# Reshaping a Nanobody Against an XRE Family Regulator

A glutamate near the start of a helix stood out in the binding site, with the nanobody's framework and CDR2 both gathered around it. It belonged to the target, an XRE family transcriptional regulator from Haemophilus parahaemolyticus, represented here by what may be a single domain.

Target sequence: MDNLKPNAKEFYNPSPEYISGLIAIIQNKTGFSLAKIDYMLGLSRGTLRNYMRDPQTDERYRPHPYTVQFTLEELIKNLQAEKSE

Starting nanobody: QVQLQESGGGLVQAGGSLRLSCAASGNLSGLIATGWYRQAPGKEREFVAGILRSGGTGYADSVKGRFTISRDNAKNTVYLQMNSLKPEDTAVYYCAVLIRDYDDDNDLGLYWGQGTQVTVSS

A model of the two together, with the target as the first chain:
Amino acid sequence: MDNLKPNAKEFYNPSPEYISGLIAIIQNKTGFSLAKIDYMLGLSRGTLRNYMRDPQTDERYRPHPYTVQFTLEELIKNLQAEKSE
Amino acid sequence: QVQLQESGGGLVQAGGSLRLSCAASGNLSGLIATGWYRQAPGKEREFVAGILRSGGTGYADSVKGRFTISRDNAKNTVYLQMNSLKPEDTAVYYCAVLIRDYDDDNDLGLYWGQGTQVTVSS
Repeated sequence: MDNLKPNAKEFYNPSPEYISGLIAIIQNKTGFSLAKIDYMLGLSRGTLRNYMRDPQTDERYRPHPYTVQFTLEELIKNLQAEKSE
Repeated sequence: QVQLQESGGGLVQAGGSLRLSCAASGNLSGLIATGWYRQAPGKEREFVAGILRSGGTGYADSVKGRFTISRDNAKNTVYLQMNSLKPEDTAVYYCAVLIRDYDDDNDLGLYWGQGTQVTVSS
């Protein structure tokens, strides 16, 4: 069965708190602005910010897709594997 | 500018509990989220738990069901209740706040506390 959807439902964490935490780790490690992280992921400026807005009070909130979560998680792994050479 | 002070760390036996506190002072008007992070010796800092301004919470999978983040808005203090502690939870725990950039809503200020040690013995 050929399924083009992500098959990682058990790994998806839809909370804006979680994606905010991933971004904080990246910023701590790199010093990158949020806009730079948007750019690196091929996202338009402001996309990551919308994933971190308050879903109860801000109509600009958008839940992050798993693909964004996965990409940020992989970026962190690469940063944590930093060159030891 | 924002200042954070963690407290509540210490030595505890496996299976035990601790409650960490993160007291915030300064200008929090643009607050997006407060979170707890941890860094074990020789490892990179990792996300543990976070709470949005509205009170929504999120957790790393490794702590879900064992740790609870909460906020007392009157005290500008965020707590991390850590239950069922394991030796692998041993780390320096940091709190951090994400604050909206004054001039650019699409950028962030990030402020860290100095950390509190949690040691879980077997």

All structures and all effects on binding were computed, not measured. Numbering ran sequentially along each chain rather than by an antibody scheme.

That glutamate was E17. The nanobody's framework lay along the same helix, over target Y18, G21, A24, I25 and N28, while aspartates in CDR3 reached a cluster of target arginines. Each candidate was built on the current lead, initially the starting nanobody, and compared with it.

## Candidate 1: L98T

The change L98T shortened a CDR3 leucine that rested against target S20 and A24. It was predicted to reduce binding and was set aside. No reliable bound structure emerged, but threonine probably covered this part of the helix less well in the starting design.

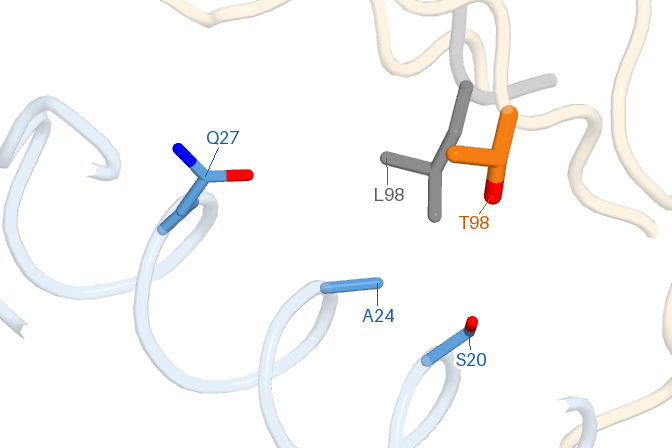
L98T beside target S20, A24 and Q27, with the old side chain gray, the new one orange and target residues blue. Only one of the repeated predictions is pictured each time, with dashes for its possible hydrogen bonds; a bond that most other predictions lack is treated as absent in the text.

## Candidate 2: G56K + R100Y + L108V

In G56K + R100Y + L108V, the original glycine grazed target E17, the arginine grazed R49, and the leucine nestled against Q27, L34 and M52. Engineered into the current lead, the trio loosened predicted binding and was dropped. The pose was uncertain. Valine may have underfilled the leucine's niche, though no change could be blamed individually.

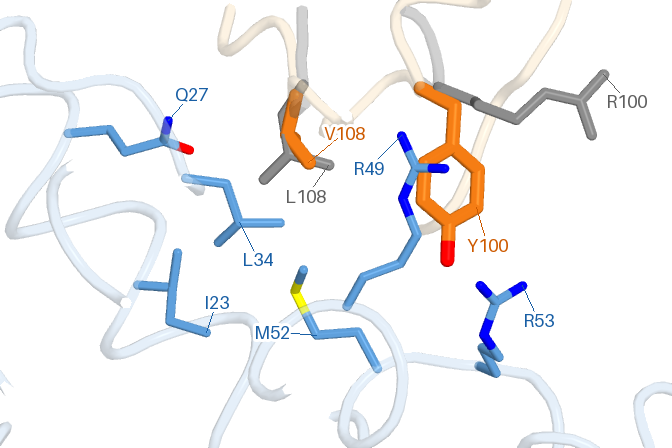
L108V and R100Y among target residues including Q27, L34, R49 and M52.

## Candidate 3: L52N

L52N put an amide in place of a CDR2 leucine lying against target P16 and E17. The model judged this candidate likely looser than the current lead, which stayed. Its placement was unresolved, but a loss of nonpolar contact was a plausible cause.

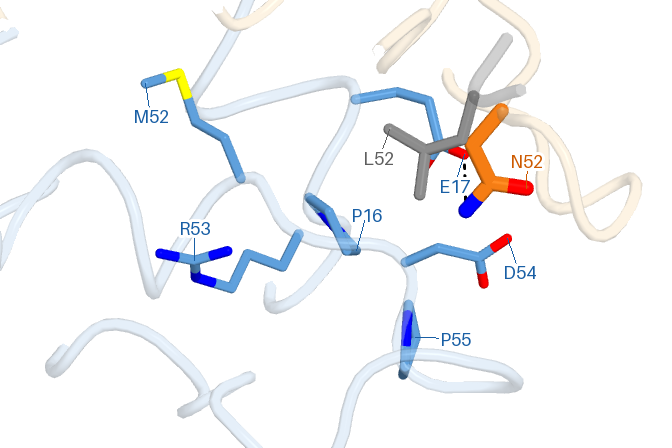
L52N near target P16, E17 and D54.

## Candidate 4: I32P

I32P introduced proline into CDR1, where isoleucine had leaned on target R49. The computed outcome was essentially no change, and the current lead was kept.

Proline made no lasting contact, and the nanobody shifted. Binder L52 and S54 met target D54 and Q56, and binder Y102 formed a backbone hydrogen bond with R49, while some packing against target P16, G21 and A24 was lost. These gains and losses may have cancelled.

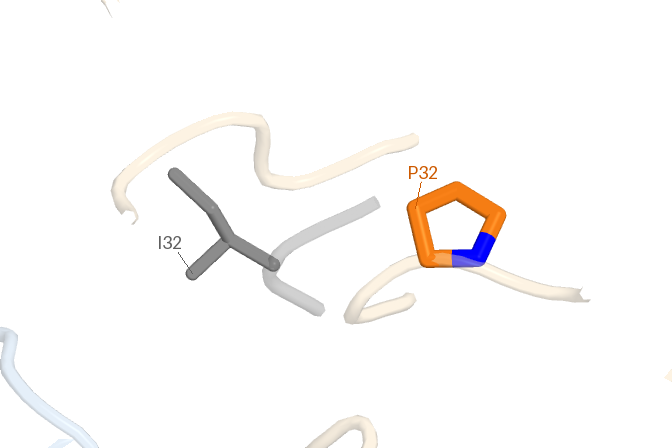
I32P, with the old binder superimposed on the new pose and no target residue near enough to draw.

## Candidate 5: G56R

G56R placed arginine at the CDR2 glycine that skimmed target E17. For predicted binding, this was harmful, and it was not kept. No dependable structure showed a salt bridge. Despite the complementary charge, arginine may have been too large for this position.

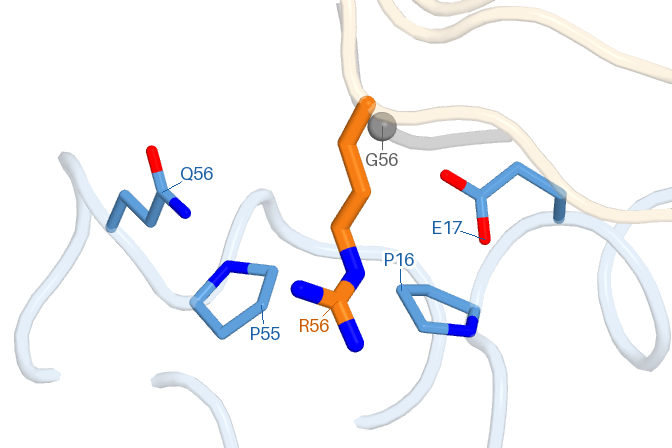
G56R near target P16, E17, P55 and Q56.

## Candidate 6: I32M + G50L + G56V

I32M + G50L + G56V altered the isoleucine against target R49 and two glycines at the edge of target E17. The prediction was reduced binding, so the current lead stood. Bulk at either glycine could have crowded CDR2, but without a trustworthy pose the cause remained open.

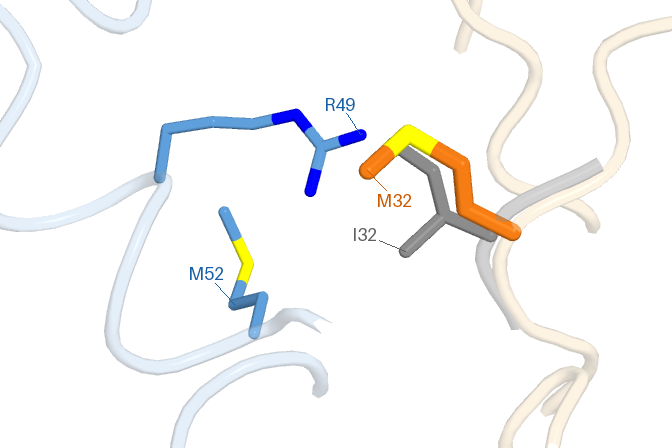
I32M near target R49 and M52, with the variant overlaid on the earlier pose.

## Candidate 7: L52S

L52S substituted a small hydroxyl side chain for the leucine against target P16 and E17. Built into the current lead, it loosened modelled binding and was discarded. The geometry was uncertain, although serine presumably left much of leucine's space empty.

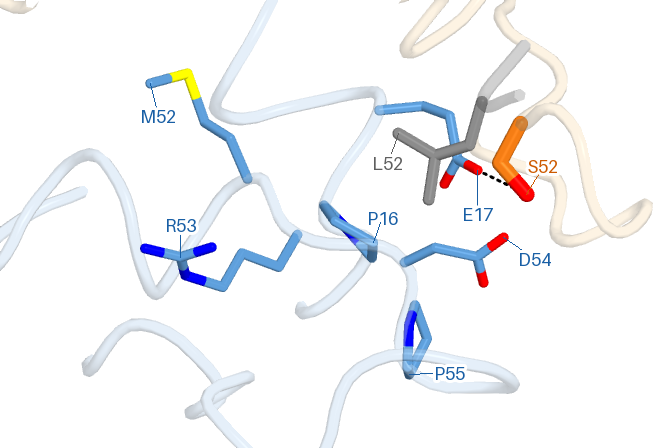
L52S beside target P16, E17 and D54.

## Candidate 8: L52I

L52I exchanged the same leucine, on target P16 and E17, for its isomer. This candidate was expected to bind more loosely, and leucine stayed. No clear pose resulted. Since isoleucine is equally large and also hydrophobic, but branches nearer the backbone, the position seemed sensitive to shape.

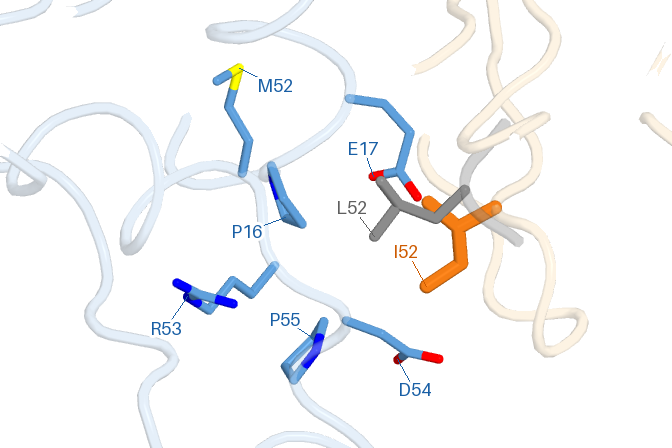
L52I alongside target P16, E17 and D54.

## Candidate 9: L110N

L110N replaced a CDR3 leucine that lay against the polar target residues Q27 and N28. The predicted outcome was an improvement, and this became the current lead.

N110 hydrogen-bonded to Q27 while still resting against it. Binder W112 gave up its hydrogen bond to N28 and settled onto target A24 and I25, and the nanobody's own R45 bonded to N28. An amide can pair with glutamine as leucine cannot, which probably helped.

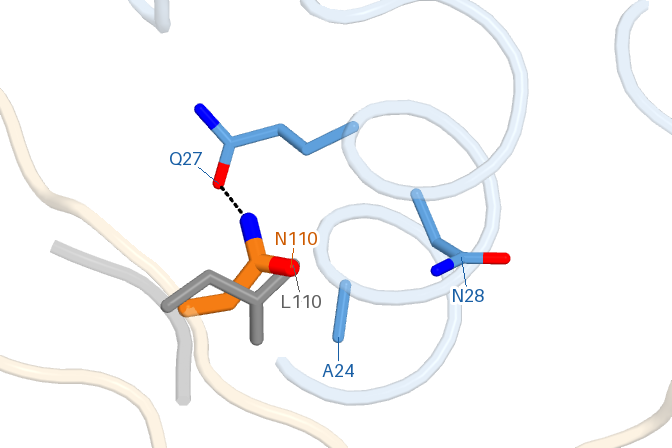
L110N beside target A24, Q27 and N28.

## Candidate 10: G56S

G56S added a short side chain where glycine had only brushed target E17. For computed binding, it was strongly beneficial and was carried forward. S56 hydrogen-bonded to E17. Serine apparently offered the carboxylate a donor while remaining small enough to fit where arginine had not.

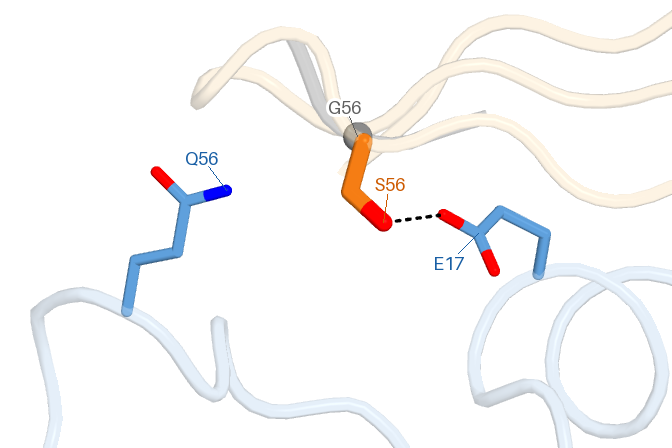
G56S with target E17 and Q56.

## Candidate 11: N110S

N110S shortened the asparagine that hydrogen-bonded to target Q27. It was predicted to do little to binding, so asparagine remained. S110 engaged Q27 through side-chain and backbone hydrogen bonds, and binder L108 added a backbone bond to it. Either small polar residue seemed able to satisfy this glutamine.

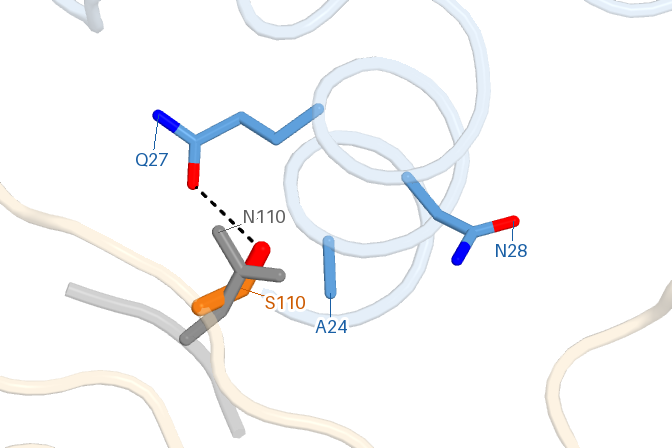
N110S near target A24, Q27 and N28.

## Candidate 12: T57F + D104N + N110V

T57F + D104N + N110V changed residues that made, respectively, a backbone hydrogen bond to target E17, a salt bridge to target R45 and a hydrogen bond to target Q27. Introduced into the current lead, the set greatly loosened predicted binding and was rejected. No credible pose remained. Removing both a charge and a hydrogen-bonding side chain could have contributed, but the effects were inseparable.

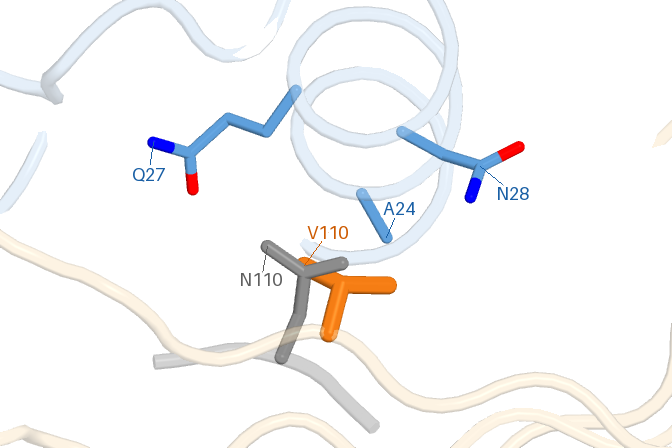
N110V beside target A24, Q27 and N28.

## Candidate 13: S56Y

S56Y put tyrosine in place of the serine bonded to target E17. The model rated it likely far looser than the current lead, which was retained. Its contacts could not be assigned. Tyrosine kept a hydroxyl, but on a bulky ring that probably could not reproduce serine's close approach.

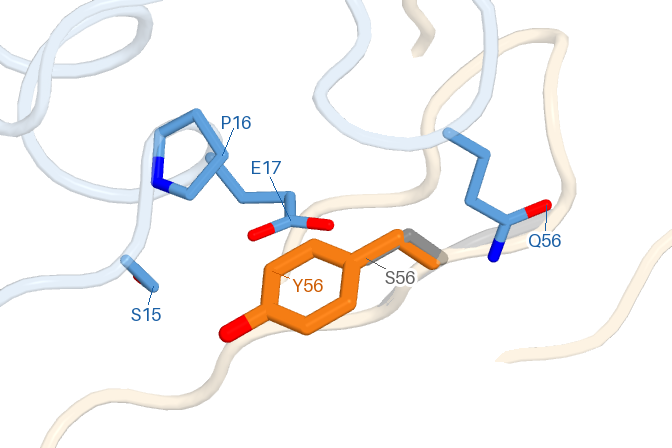
S56Y near target S15, P16, E17 and Q56, with the variant overlaid on the earlier pose.

## Candidate 14: S56F + Y59I + N106R

Before S56F + Y59I + N106R, the serine bonded to target E17, the tyrosine made a backbone hydrogen bond with N13, and the asparagine lightly touched L34, R45, R49 and R53. The computed outcome was a steep decline, and none of the changes survived. The structure was indeterminate. Losing serine's hydroxyl and placing an arginine among arginines were both plausible costs.

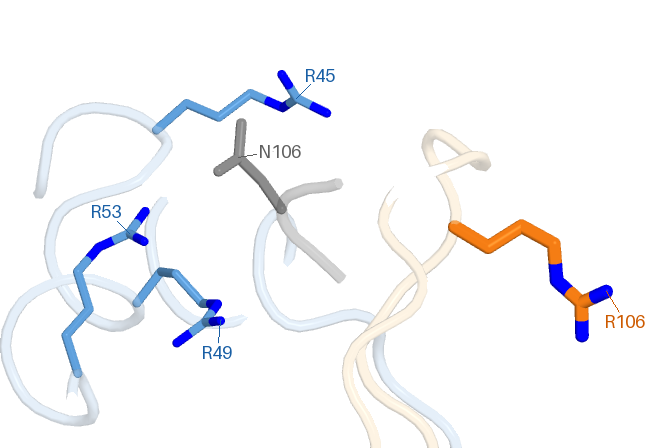
N106R near target R45, R49 and R53, with the variant superimposed on the earlier pose.

## Candidate 15: N106D + G109K

N106D + G109K altered the asparagine at the fringe of the target's arginine cluster and a CDR3 glycine with no stable contact. For predicted binding, the pair was beneficial and joined the current lead.

D106 formed a salt bridge with target R53 and lay against G46, while binder D107 gained packing against target L34. K109 made no persistent contact. Charge complementarity at position 106 was the likelier explanation, although neither change was tested alone.

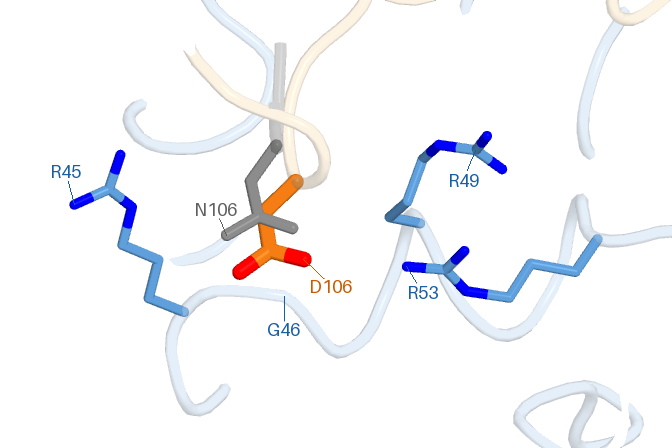
N106D among target R45, G46, R49 and R53.

## Candidate 16: A33T + L98T

A33T + L98T enlarged a CDR1 alanine that had no regular contact and shortened the leucine on target S20 and A24. The pair was predicted to enhance binding, and both were adopted.

T33 only brushed S20, and T98 grazed target A24 and M52. Binder S54 and N110 gained packing against target Q56 and A24, and binder D105 formed a salt bridge with R49. Meanwhile binder I32, Y37 and D106 lost packing against R49, A24 and G46, respectively. These contacts did not clearly explain the gain. L98T alone had been unfavorable, so its effect may have depended on T33 or on the intervening changes.

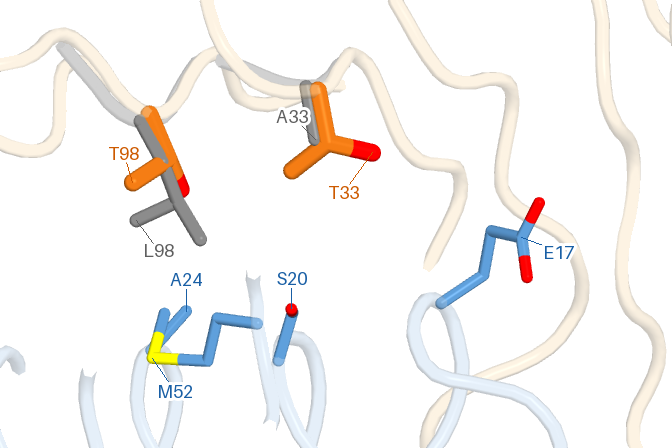
L98T and A33T with target E17, S20, A24 and M52.

## Candidate 17: T33E

T33E placed a carboxylate where threonine skimmed target S20. Engineered into the current lead, it sharply loosened modelled binding and was abandoned. No reliable pose was obtained, but repulsion from nearby target E17 was a reasonable inference.

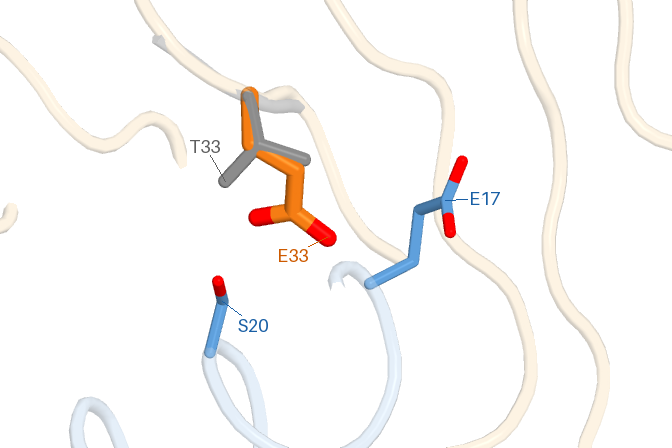
T33E near target E17 and S20, with the variant overlaid on the earlier pose.

## Candidate 18: N110L

N110L restored the original leucine where asparagine touched target A24 and hydrogen-bonded to Q27. This candidate was expected to be far looser than the current lead, so N110 stayed.

Leucine kept the A24 contact but lost the hydrogen bond. Binder Y37 regained A24, while binder W112 lost target I25. The reversal supported the idea that Q27 needed a polar partner here.

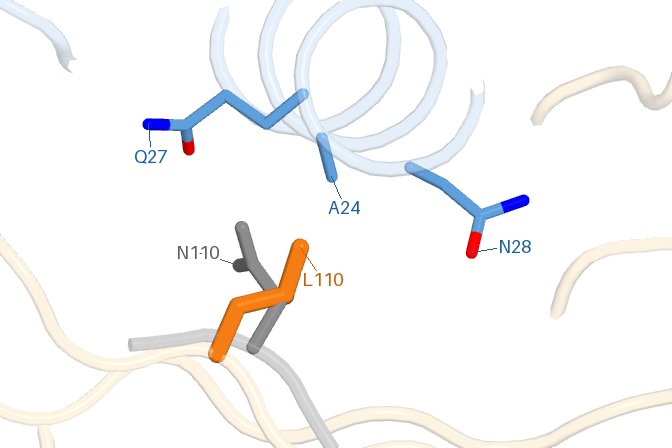
N110L beside target A24, Q27 and N28.

## Candidate 19: T33L + T34I + R100E

T33L + T34I + R100E changed a threonine grazing target S20, its neighbor with no lasting contact, and an arginine just reaching target R49. The predicted outcome was an improvement, and all three were kept.

L33 lay against target E17 and S20, E100 formed a salt bridge with R49, and I34 made no stable contact. Binder I32 and Y37 recovered their packing against R49 and A24, and binder D107 hydrogen-bonded to Q27, although binder D105 lost its salt bridges to R49 and R53. Fuller packing and the charge reversal could each have helped, but their shares were unknown.

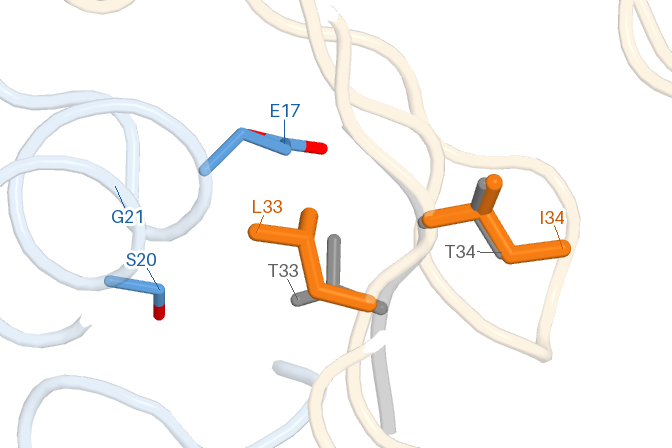
T33L and T34I near target E17, S20 and G21.

## What the predictions favored

Candidate 19 was the best design overall, with far better predicted binding than the start and a confidently modelled interface. It carried A33L + T34I + G56S + L98T + R100E + N106D + G109K + L110N.

Final nanobody: QVQLQESGGGLVQAGGSLRLSCAASGNLSGLILIGWYRQAPGKEREFVAGILRSGSTGYADSVKGRFTISRDNAKNTVYLQMNSLKPEDTAVYYCAVTIEDYDDDDDLKNYWGQGTQVTVSS

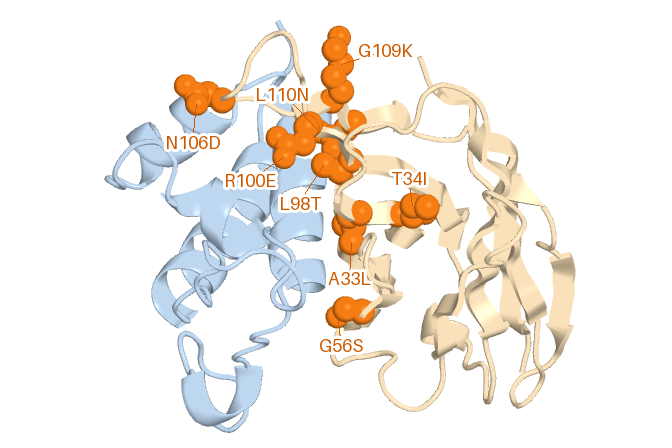
The final complex, with the target pale blue, the binder pale orange and side chains that differ from the start as orange spheres.

Around target E17, the predictions favored a close fit: a small hydrogen-bond donor at binder position 56, leucine at 52 and, less certainly, a nonpolar side chain at 33. Binder T57 and Y59 supplied backbone hydrogen bonds to target E17 and N13.

Further along the helix, they favored a small polar residue, asparagine or serine, at binder position 110 to meet target Q27. The framework aromatics Y37, F47 and W112, which were never varied, covered the helix face, and binder L108 rested against target L34 and M52. Opposite the target's arginines, the favored designs had an acidic CDR3, with E100 finally paired to target R49 and D106 to target R45, though both arrived with other changes.

The choices to avoid, on these predictions, were bulk at binder position 56, polar or β-branched replacements at 52, negative charge at 33, a hydrophobic side chain at 110 and, more tentatively, positive charge at 106.